The target is the laminin G-like domain of laminin subunit alpha lam-3 from Caenorhabditis elegans.

Target sequence: DKIIGFPKPGYLITKGISIDNSSTFAFSFRTREENGTLVYQSSKLQKVSKRDSEDDGKGYIAFYLFRGYLVLHFGKDASSRKEVVTFRSSHPYNDGQVHAVFMERNGKIISVKVDDKEIGDSQSLSDETSVGTTSGRLILGGFSDDLKPPNNEIPITSFFIGCISDVFLNMKRVSLAPEKHNAQIGMC

Starting minibinder sequence: QLSPEEVKKLFKSSDNPWLKEKYKYFEEYAKEDYSDTDDRDRRALRRHARYMLRYLLREYERFR

Folding the sequences together gives this model.
Amino acid sequence: DKIIGFPKPGYLITKGISIDNSSTFAFSFRTREENGTLVYQSSKLQKVSKRDSEDDGKGYIAFYLFRGYLVLHFGKDASSRKEVVTFRSSHPYNDGQVHAVFMERNGKIISVKVDDKEIGDSQSLSDETSVGTTSGRLILGGFSDDLKPPNNEIPITSFFIGCISDVFLNMKRVSLAPEKHNAQIGMC
Amino acid sequence: QLSPEEVKKLFKSSDNPWLKEKYKYFEEYAKEDYSDTDDRDRRALRRHARYMLRYLLREYERFR
Repeated sequence: DKIIGFPKPGYLITKGISIDNSSTFAFSFRTREENGTLVYQSSKLQKVSKRDSEDDGKGYIAFYLFRGYLVLHFGKDASSRKEVVTFRSSHPYNDGQVHAVFMERNGKIISVKVDDKEIGDSQSLSDETSVGTTSGRLILGGFSDDLKPPNNEIPITSFFIGCISDVFLNMKRVSLAPEKHNAQIGMC
Repeated sequence: QLSPEEVKKLFKSSDNPWLKEKYKYFEEYAKEDYSDTDDRDRRALRRHARYMLRYLLREYERFR
């Protein structure tokens, strides 16, 4: 499926991805809301009903909107700035138009574009060997009530309202089927 | 700027299986039917395709 609608607070959970040394990750979105969770995956994901999760140190990825600006956090450990790269757009993207996000990784080097503009200079992870292989699941749109992401990985839990489309990992469409709440596959 | 046929020839001649696999996925993407896709979504997909192709060409040079 090419498009996912989030017409009201909801989410989609699917098979986890791996952003290894030579990777691309891409998606498009449209929204008129200032805040929302676009993409999240972490080996440290916690449920409200469970206090502990196994942490294998494989890292996380978080794409979200904050006050209309696109933010990416990607890395091994959110408690250390040297182990996480952060991209913050200088342009808000909650204008109702479709915006194409393209992330690439070449070894330690990460870059992100939205439409035809890089959103900041390329950044370097401190260690190229550990990030991108995670046992977590890929989450789009928001979090179920029993999931509590670590606050230092993603500072908001707002639901995304809008459309997410054309999710690609390494030029192959990511399967979007297995688990959803209020998300509408094939419609926006 | 290389034509689609020049790009295809470049990757078909490569001995690197990883590069051939990446090109196969890009080629499958290029064959998808977009006739029912909204114009805004088509523009975004064309951007993705350009960036994927640029990435492939850089990886080709890196791993020939």

All structures and outcomes here are computed predictions, untested by experiment.

The first trial modifies helix 3 of the binder through E59S, and predicted affinity holds about steady. E59 only grazes target S22 and N106, and serine finds no lasting contact, so there seems to be little to lose. The starting design remains the running best.

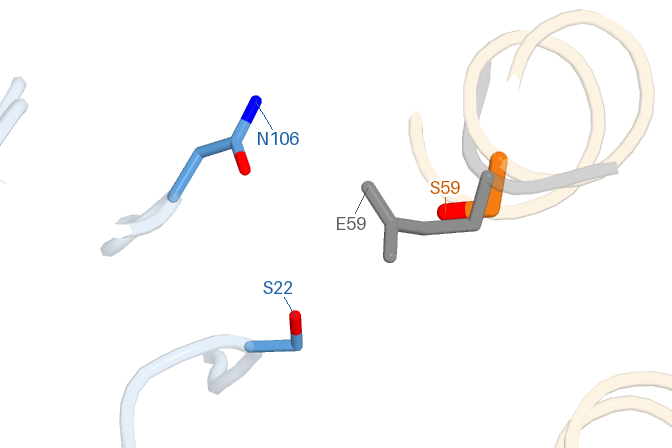
E59S beside target S22 and N106, with the old side chain gray, the new one orange and target residues blue. Throughout, dashed lines are the polar contacts of just the one model drawn; only those that persist from model to model count as bonds in the text.

The T37Q variant is likely to bind far less avidly than the running best. This loop position trades a slight contact with target K2 for one with target I3. Elsewhere, target D116 loses its bonds to binder R50 and Y51 and pairs with binder R54. That rearrangement may contribute, but the local contacts do not explain so large a drop.

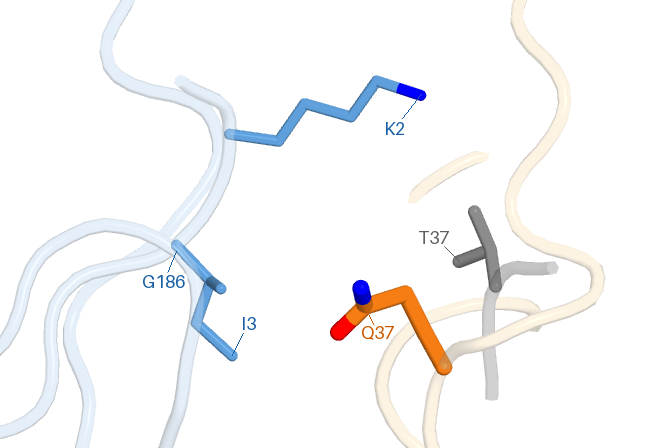
T37Q with target K2, I3 and G186.

Next is E32I, which is predicted to hurt binding badly. E32, in a binder loop, forms a salt bridge with target R173. Isoleucine has no charge to offer, and the variant cannot be placed reliably on the target, suggesting that the bridge helps to anchor the loop.

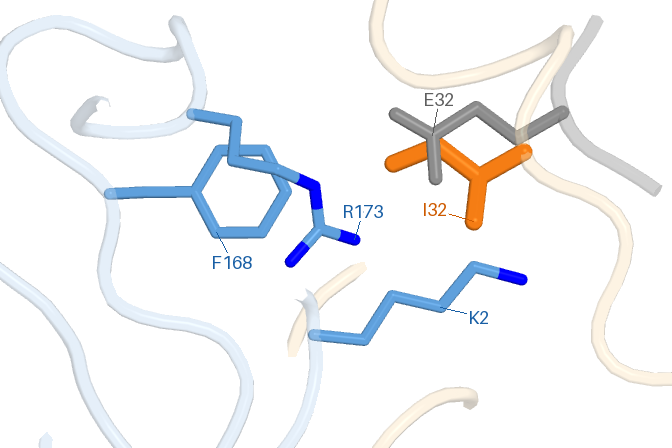
E32I with target K2, F168 and R173.

The binder is altered by M52D, and its modelled grip loosens greatly. M52 on helix 3 rests against target F168 and M171. Burying a charge among these nonpolar side chains is probably costly, and no dependable binding arrangement emerges.

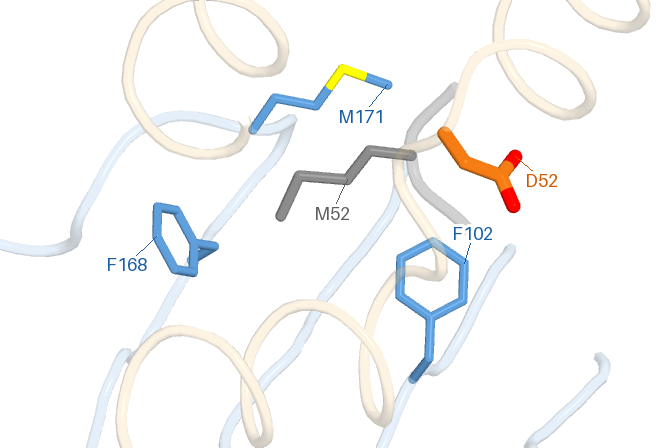
M52D, laid onto the earlier design's pose, with target F102, F168 and M171.

F63V probably leaves the binder holding the target less tightly. F63 on helix 3 just brushes target S22, while valine makes no consistent contact. Binder E32 gains a salt bridge to target K2 and binder Y55 a hydrogen bond to target S22, so the contacts leave the decline unexplained.

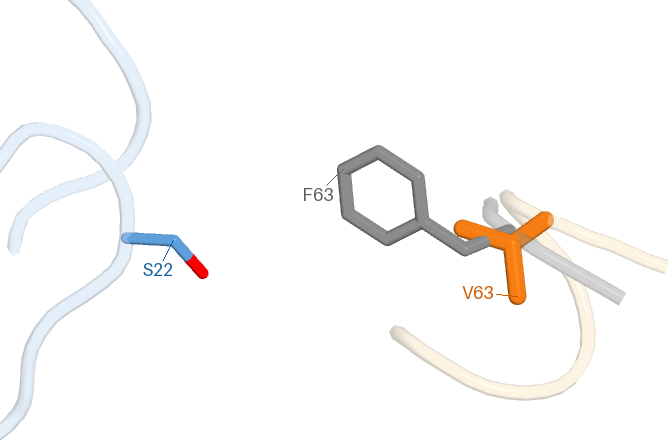
F63V near target S22.

One would expect the M52V variant to bind far more weakly than the running best. Valine keeps this helix 3 position nonpolar, yet the binder's placement becomes uncertain. Taken with M52D, this suggests that methionine's reach toward target F168 and M171 matters. Both replacements are also poorer helix formers.

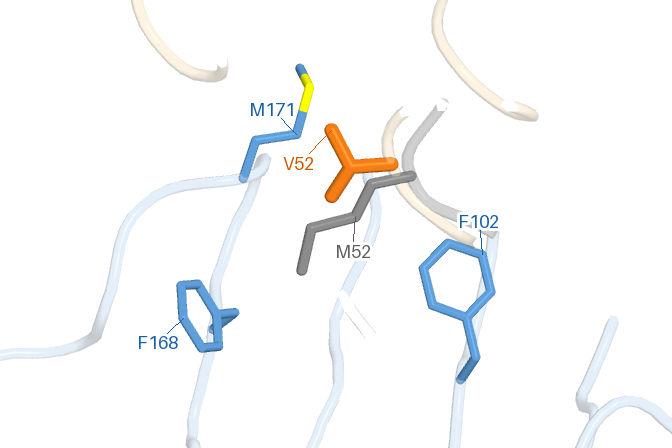
M52V with target F102, F168 and M171.

The binder is modified through Y55Q, and its computed affinity falls sharply. Y55 on helix 3 lies against target T24, E104 and M171 and hydrogen bonds to the backbone of target S23. With glutamine, the complex is poorly defined. Glutamine can still form hydrogen bonds, so the broad aromatic ring may be the greater loss.

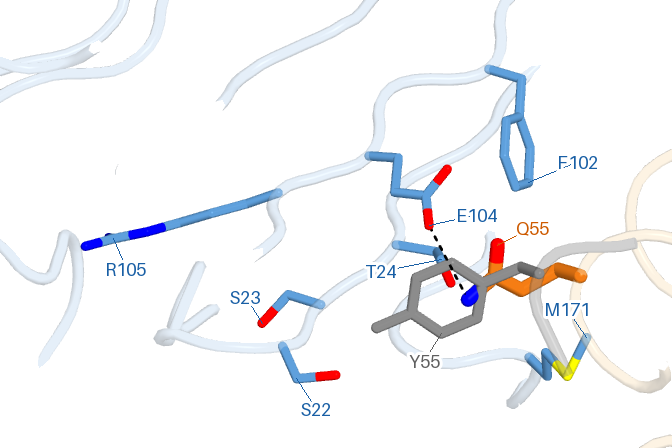
Y55Q amid target S22, S23, T24, E104 and M171.

The E32D variant is likely to bind much less avidly than the running best. The loop keeps its negative charge, but the binder has no clear position on the target. Aspartate is one methylene shorter and may fall short of target R173. Together with E32I, this points to a need for both charge and length.

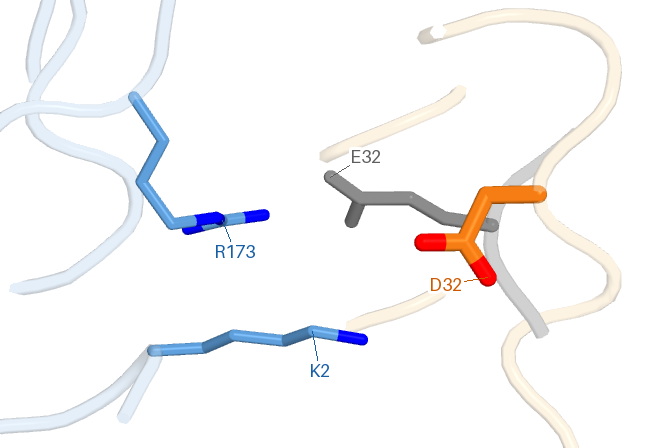
E32D with target K2 and R173.

Consider R62M, which greatly harms predicted binding. R62 on helix 3 makes only glancing contact with target S22 and N106, yet methionine leaves the docking unresolved. Such light contacts do not account for the size of the loss.

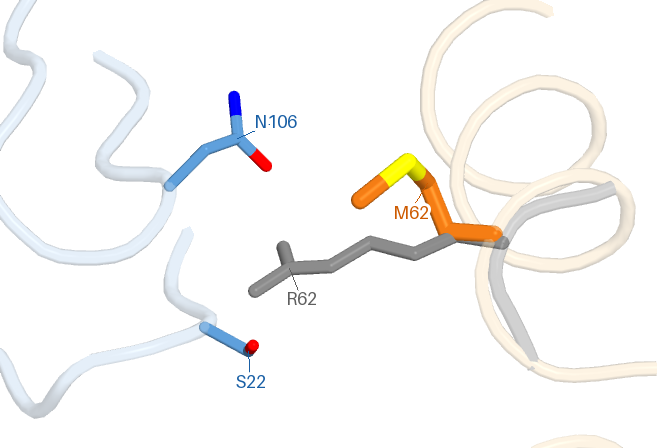
R62M, laid onto the earlier design's pose, with target S22 and N106.

R50L alters helix 3, and the binder's predicted grip becomes far looser. R50 forms a salt bridge with target D116, whereas the leucine variant yields no trustworthy complex. A nonpolar side chain presumably suits this acidic patch poorly.

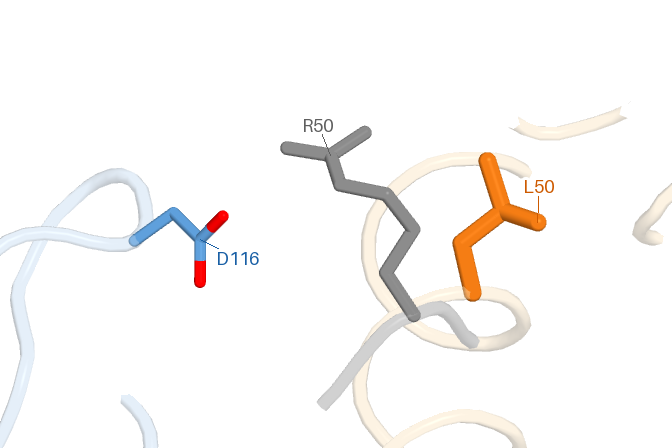
R50L near target D116.

L56R probably leaves the binder attached far less tightly. L56 on helix 3 sits against target M171, as do binder Y25, M52 and Y55. Arginine brings a long, charged side chain into this hydrophobic cluster, which may be why the variant finds no convincing fit.

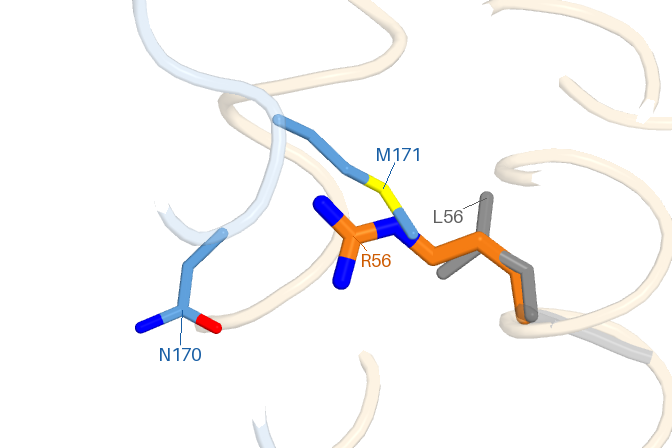
L56R, laid onto the earlier design's pose, with target N170 and M171.

One would expect the W18R variant to bind more tightly than the running best. W18 on helix 2 simply leans on target S22. Arginine forms a salt bridge with target D20 and a hydrogen bond to the backbone of target S22. Binder K22 and Y55 also gain hydrogen bonds to that serine, although binder D33 loses its backbone bond to target K2. This polar edge appears to suit a polar partner, and W18R is carried forward.

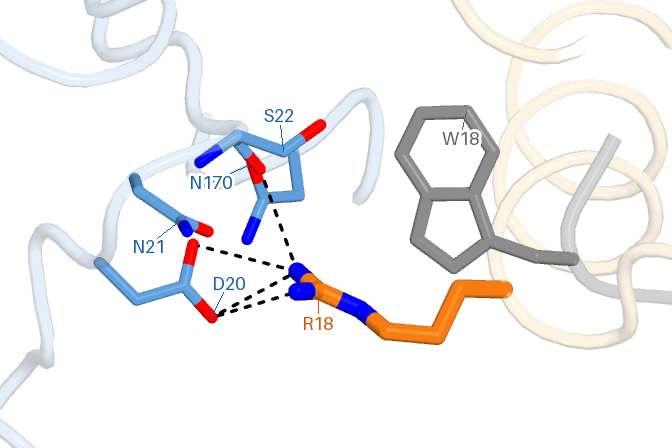
W18R with target D20, N21, S22 and N170.

The binder is next modified through R47K, and its predicted affinity rises. R47 on helix 3 touches target A100, D115 and D116 and forms a salt bridge with the last. Lysine stays against target A100 and D115 and moves the bridge to D115, perhaps spreading the binder's positive charges better over the two aspartates. Binder H48 gains contact with target F102, while binder R18 loses its new bonds to target D20 and S22. R47K joins W18R in the running best.

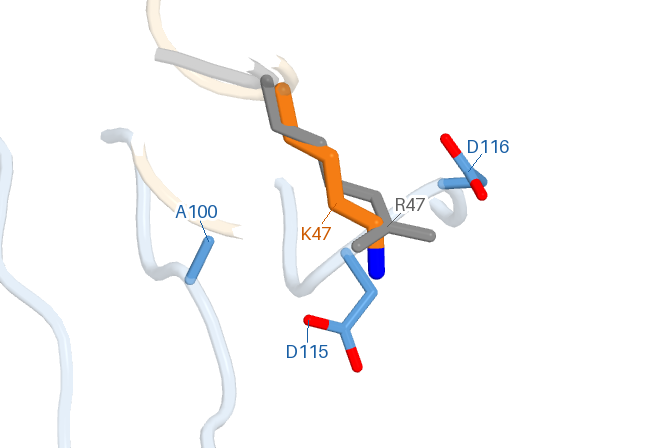
R47K with target A100, D115 and D116.

The R58Y variant is likely to bind far less avidly than the running best. R58 on helix 3 forms a salt bridge with target E104 while lying near the positive charge of target K113. Tyrosine removes both attraction and repulsion, and the binding mode becomes uncertain. The bridge seems to be worth more than the repulsion costs.

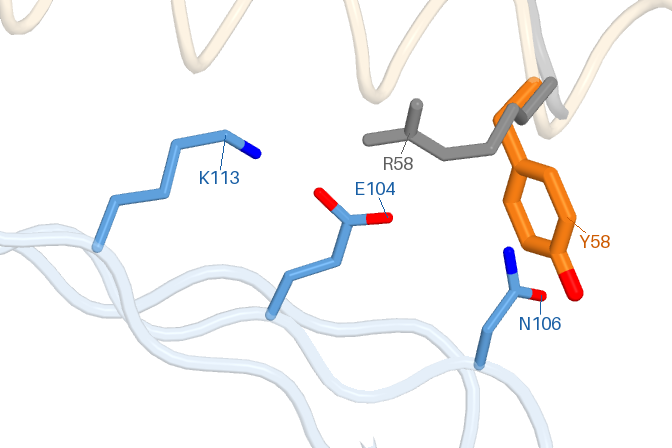
R58Y, laid onto the earlier design's pose, with target E104, N106 and K113.

Next comes Y34Q, which hurts modelled binding severely. Y34, in a binder loop, skims target K2, F168 and R173, and glutamine keeps no stable contact. Farther away, binder K22 loses its bond to the backbone of target S22, and binder H48 its contact with target F102. The ring may help to shape the loop, though its own faint contacts do not explain the result.

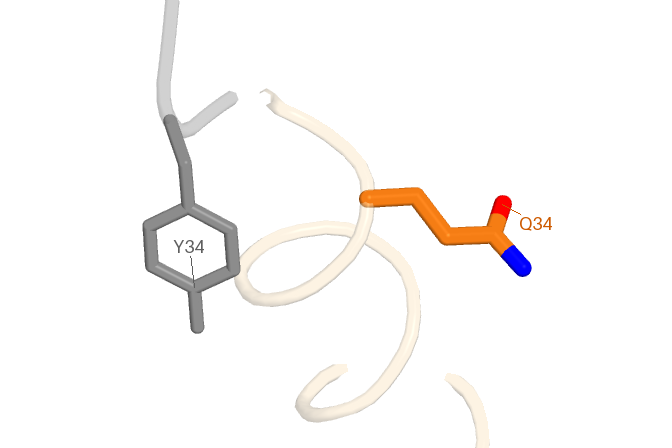
Y34Q, with the old binder laid onto the new pose and no target residue close enough to draw.

The binder is altered by H48Y, and its computed grip loosens. H48 on helix 3 nestles among target A26, F27, A100 and F102 and hydrogen bonds to the backbone of target V101. Tyrosine touches target A26, F102 and F168 but lacks that bond, and binder Y51, M52 and Y55 lose contacts too. The larger ring probably keeps the helix from seating as well.

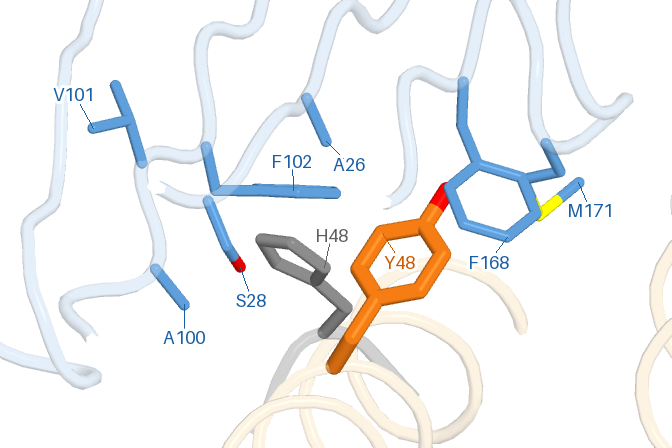
H48Y amid target A26, A100, V101, F102 and F168.

Y55F probably leaves the binder holding the target more tightly. In the running best, Y55 hydrogen bonds to the side chain and backbone of target S22. Phenylalanine gives up those bonds, stays against target S23, T24, E104 and M171, and also settles against target S22 and N106. Meanwhile, target D116 gains a salt bridge from binder K47 and loses a hydrogen bond from binder Y51. Read alongside Y55Q, this suggests that the ring matters and sits better without its hydroxyl. Y55F is carried forward.

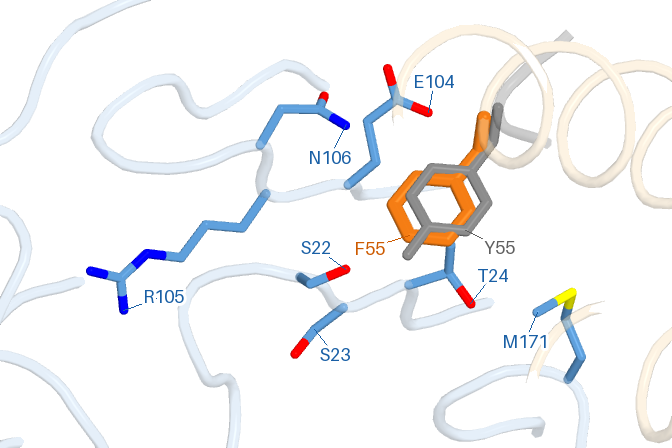
Y55F amid target S22, S23, T24, E104, N106 and M171.

One would expect the Y51S variant to bind about as tightly as the running best. Y51 on helix 3 lies against target F102 and K113 and hydrogen bonds to the backbone of target D115. Serine still touches target F102 and hydrogen bonds to target K113, while binder K47 switches its salt bridge from target D116 to D115. The exchanges appear to balance, and the mutation is not kept.

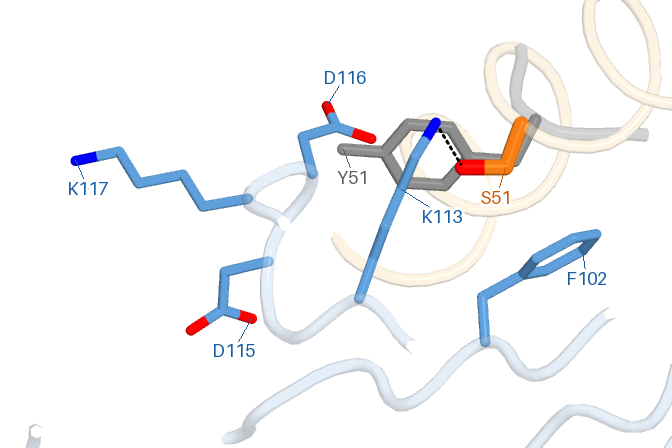
Y51S with target F102, K113, D115, D116 and K117.

The best design overall carries W18R, R47K and Y55F. It is predicted to bind far better than the start, with a confidently modelled interface.

Final sequence: QLSPEEVKKLFKSSDNPRLKEKYKYFEEYAKEDYSDTDDRDRRALRKHARYMLRFLLREYERFR

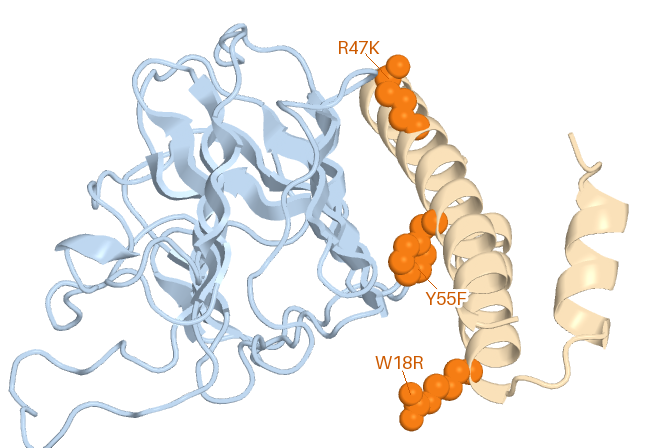
The final complex, with the target pale blue, the binder pale orange and the side chains changed by W18R, R47K and Y55F as orange spheres.

The predictions favor a binder whose helix 3 carries the interface through a closely fitted, mostly nonpolar center. Binder H48 reaches the target backbone at F27 and V101, binder M52 spans target F102, F168 and M171, and binder L56 helps to cover target M171. Binder position 55 does best with an aromatic ring, phenylalanine ahead of tyrosine.

Around that center, they favor complementary charges: binder K47 and R50 at the acidic target pair D115 and D116, binder R58 at target E104, and a full-length glutamate at binder position 32 for target R173. Near the polar edge around target S22, arginine is preferred to tryptophan at binder position 18, although its direct bonds do not persist in the final design.

Binder positions 51 and 59 tolerate serine. The changes to avoid in the binder are adding charge to the hydrophobic cluster, shortening M52 or E32, enlarging H48 to tyrosine, and replacing salt-bridging residues with uncharged ones. Light contact is also no guarantee that a position is free to change, since the mutations tried at binder Y34, T37, R62 and F63 all weaken predicted binding.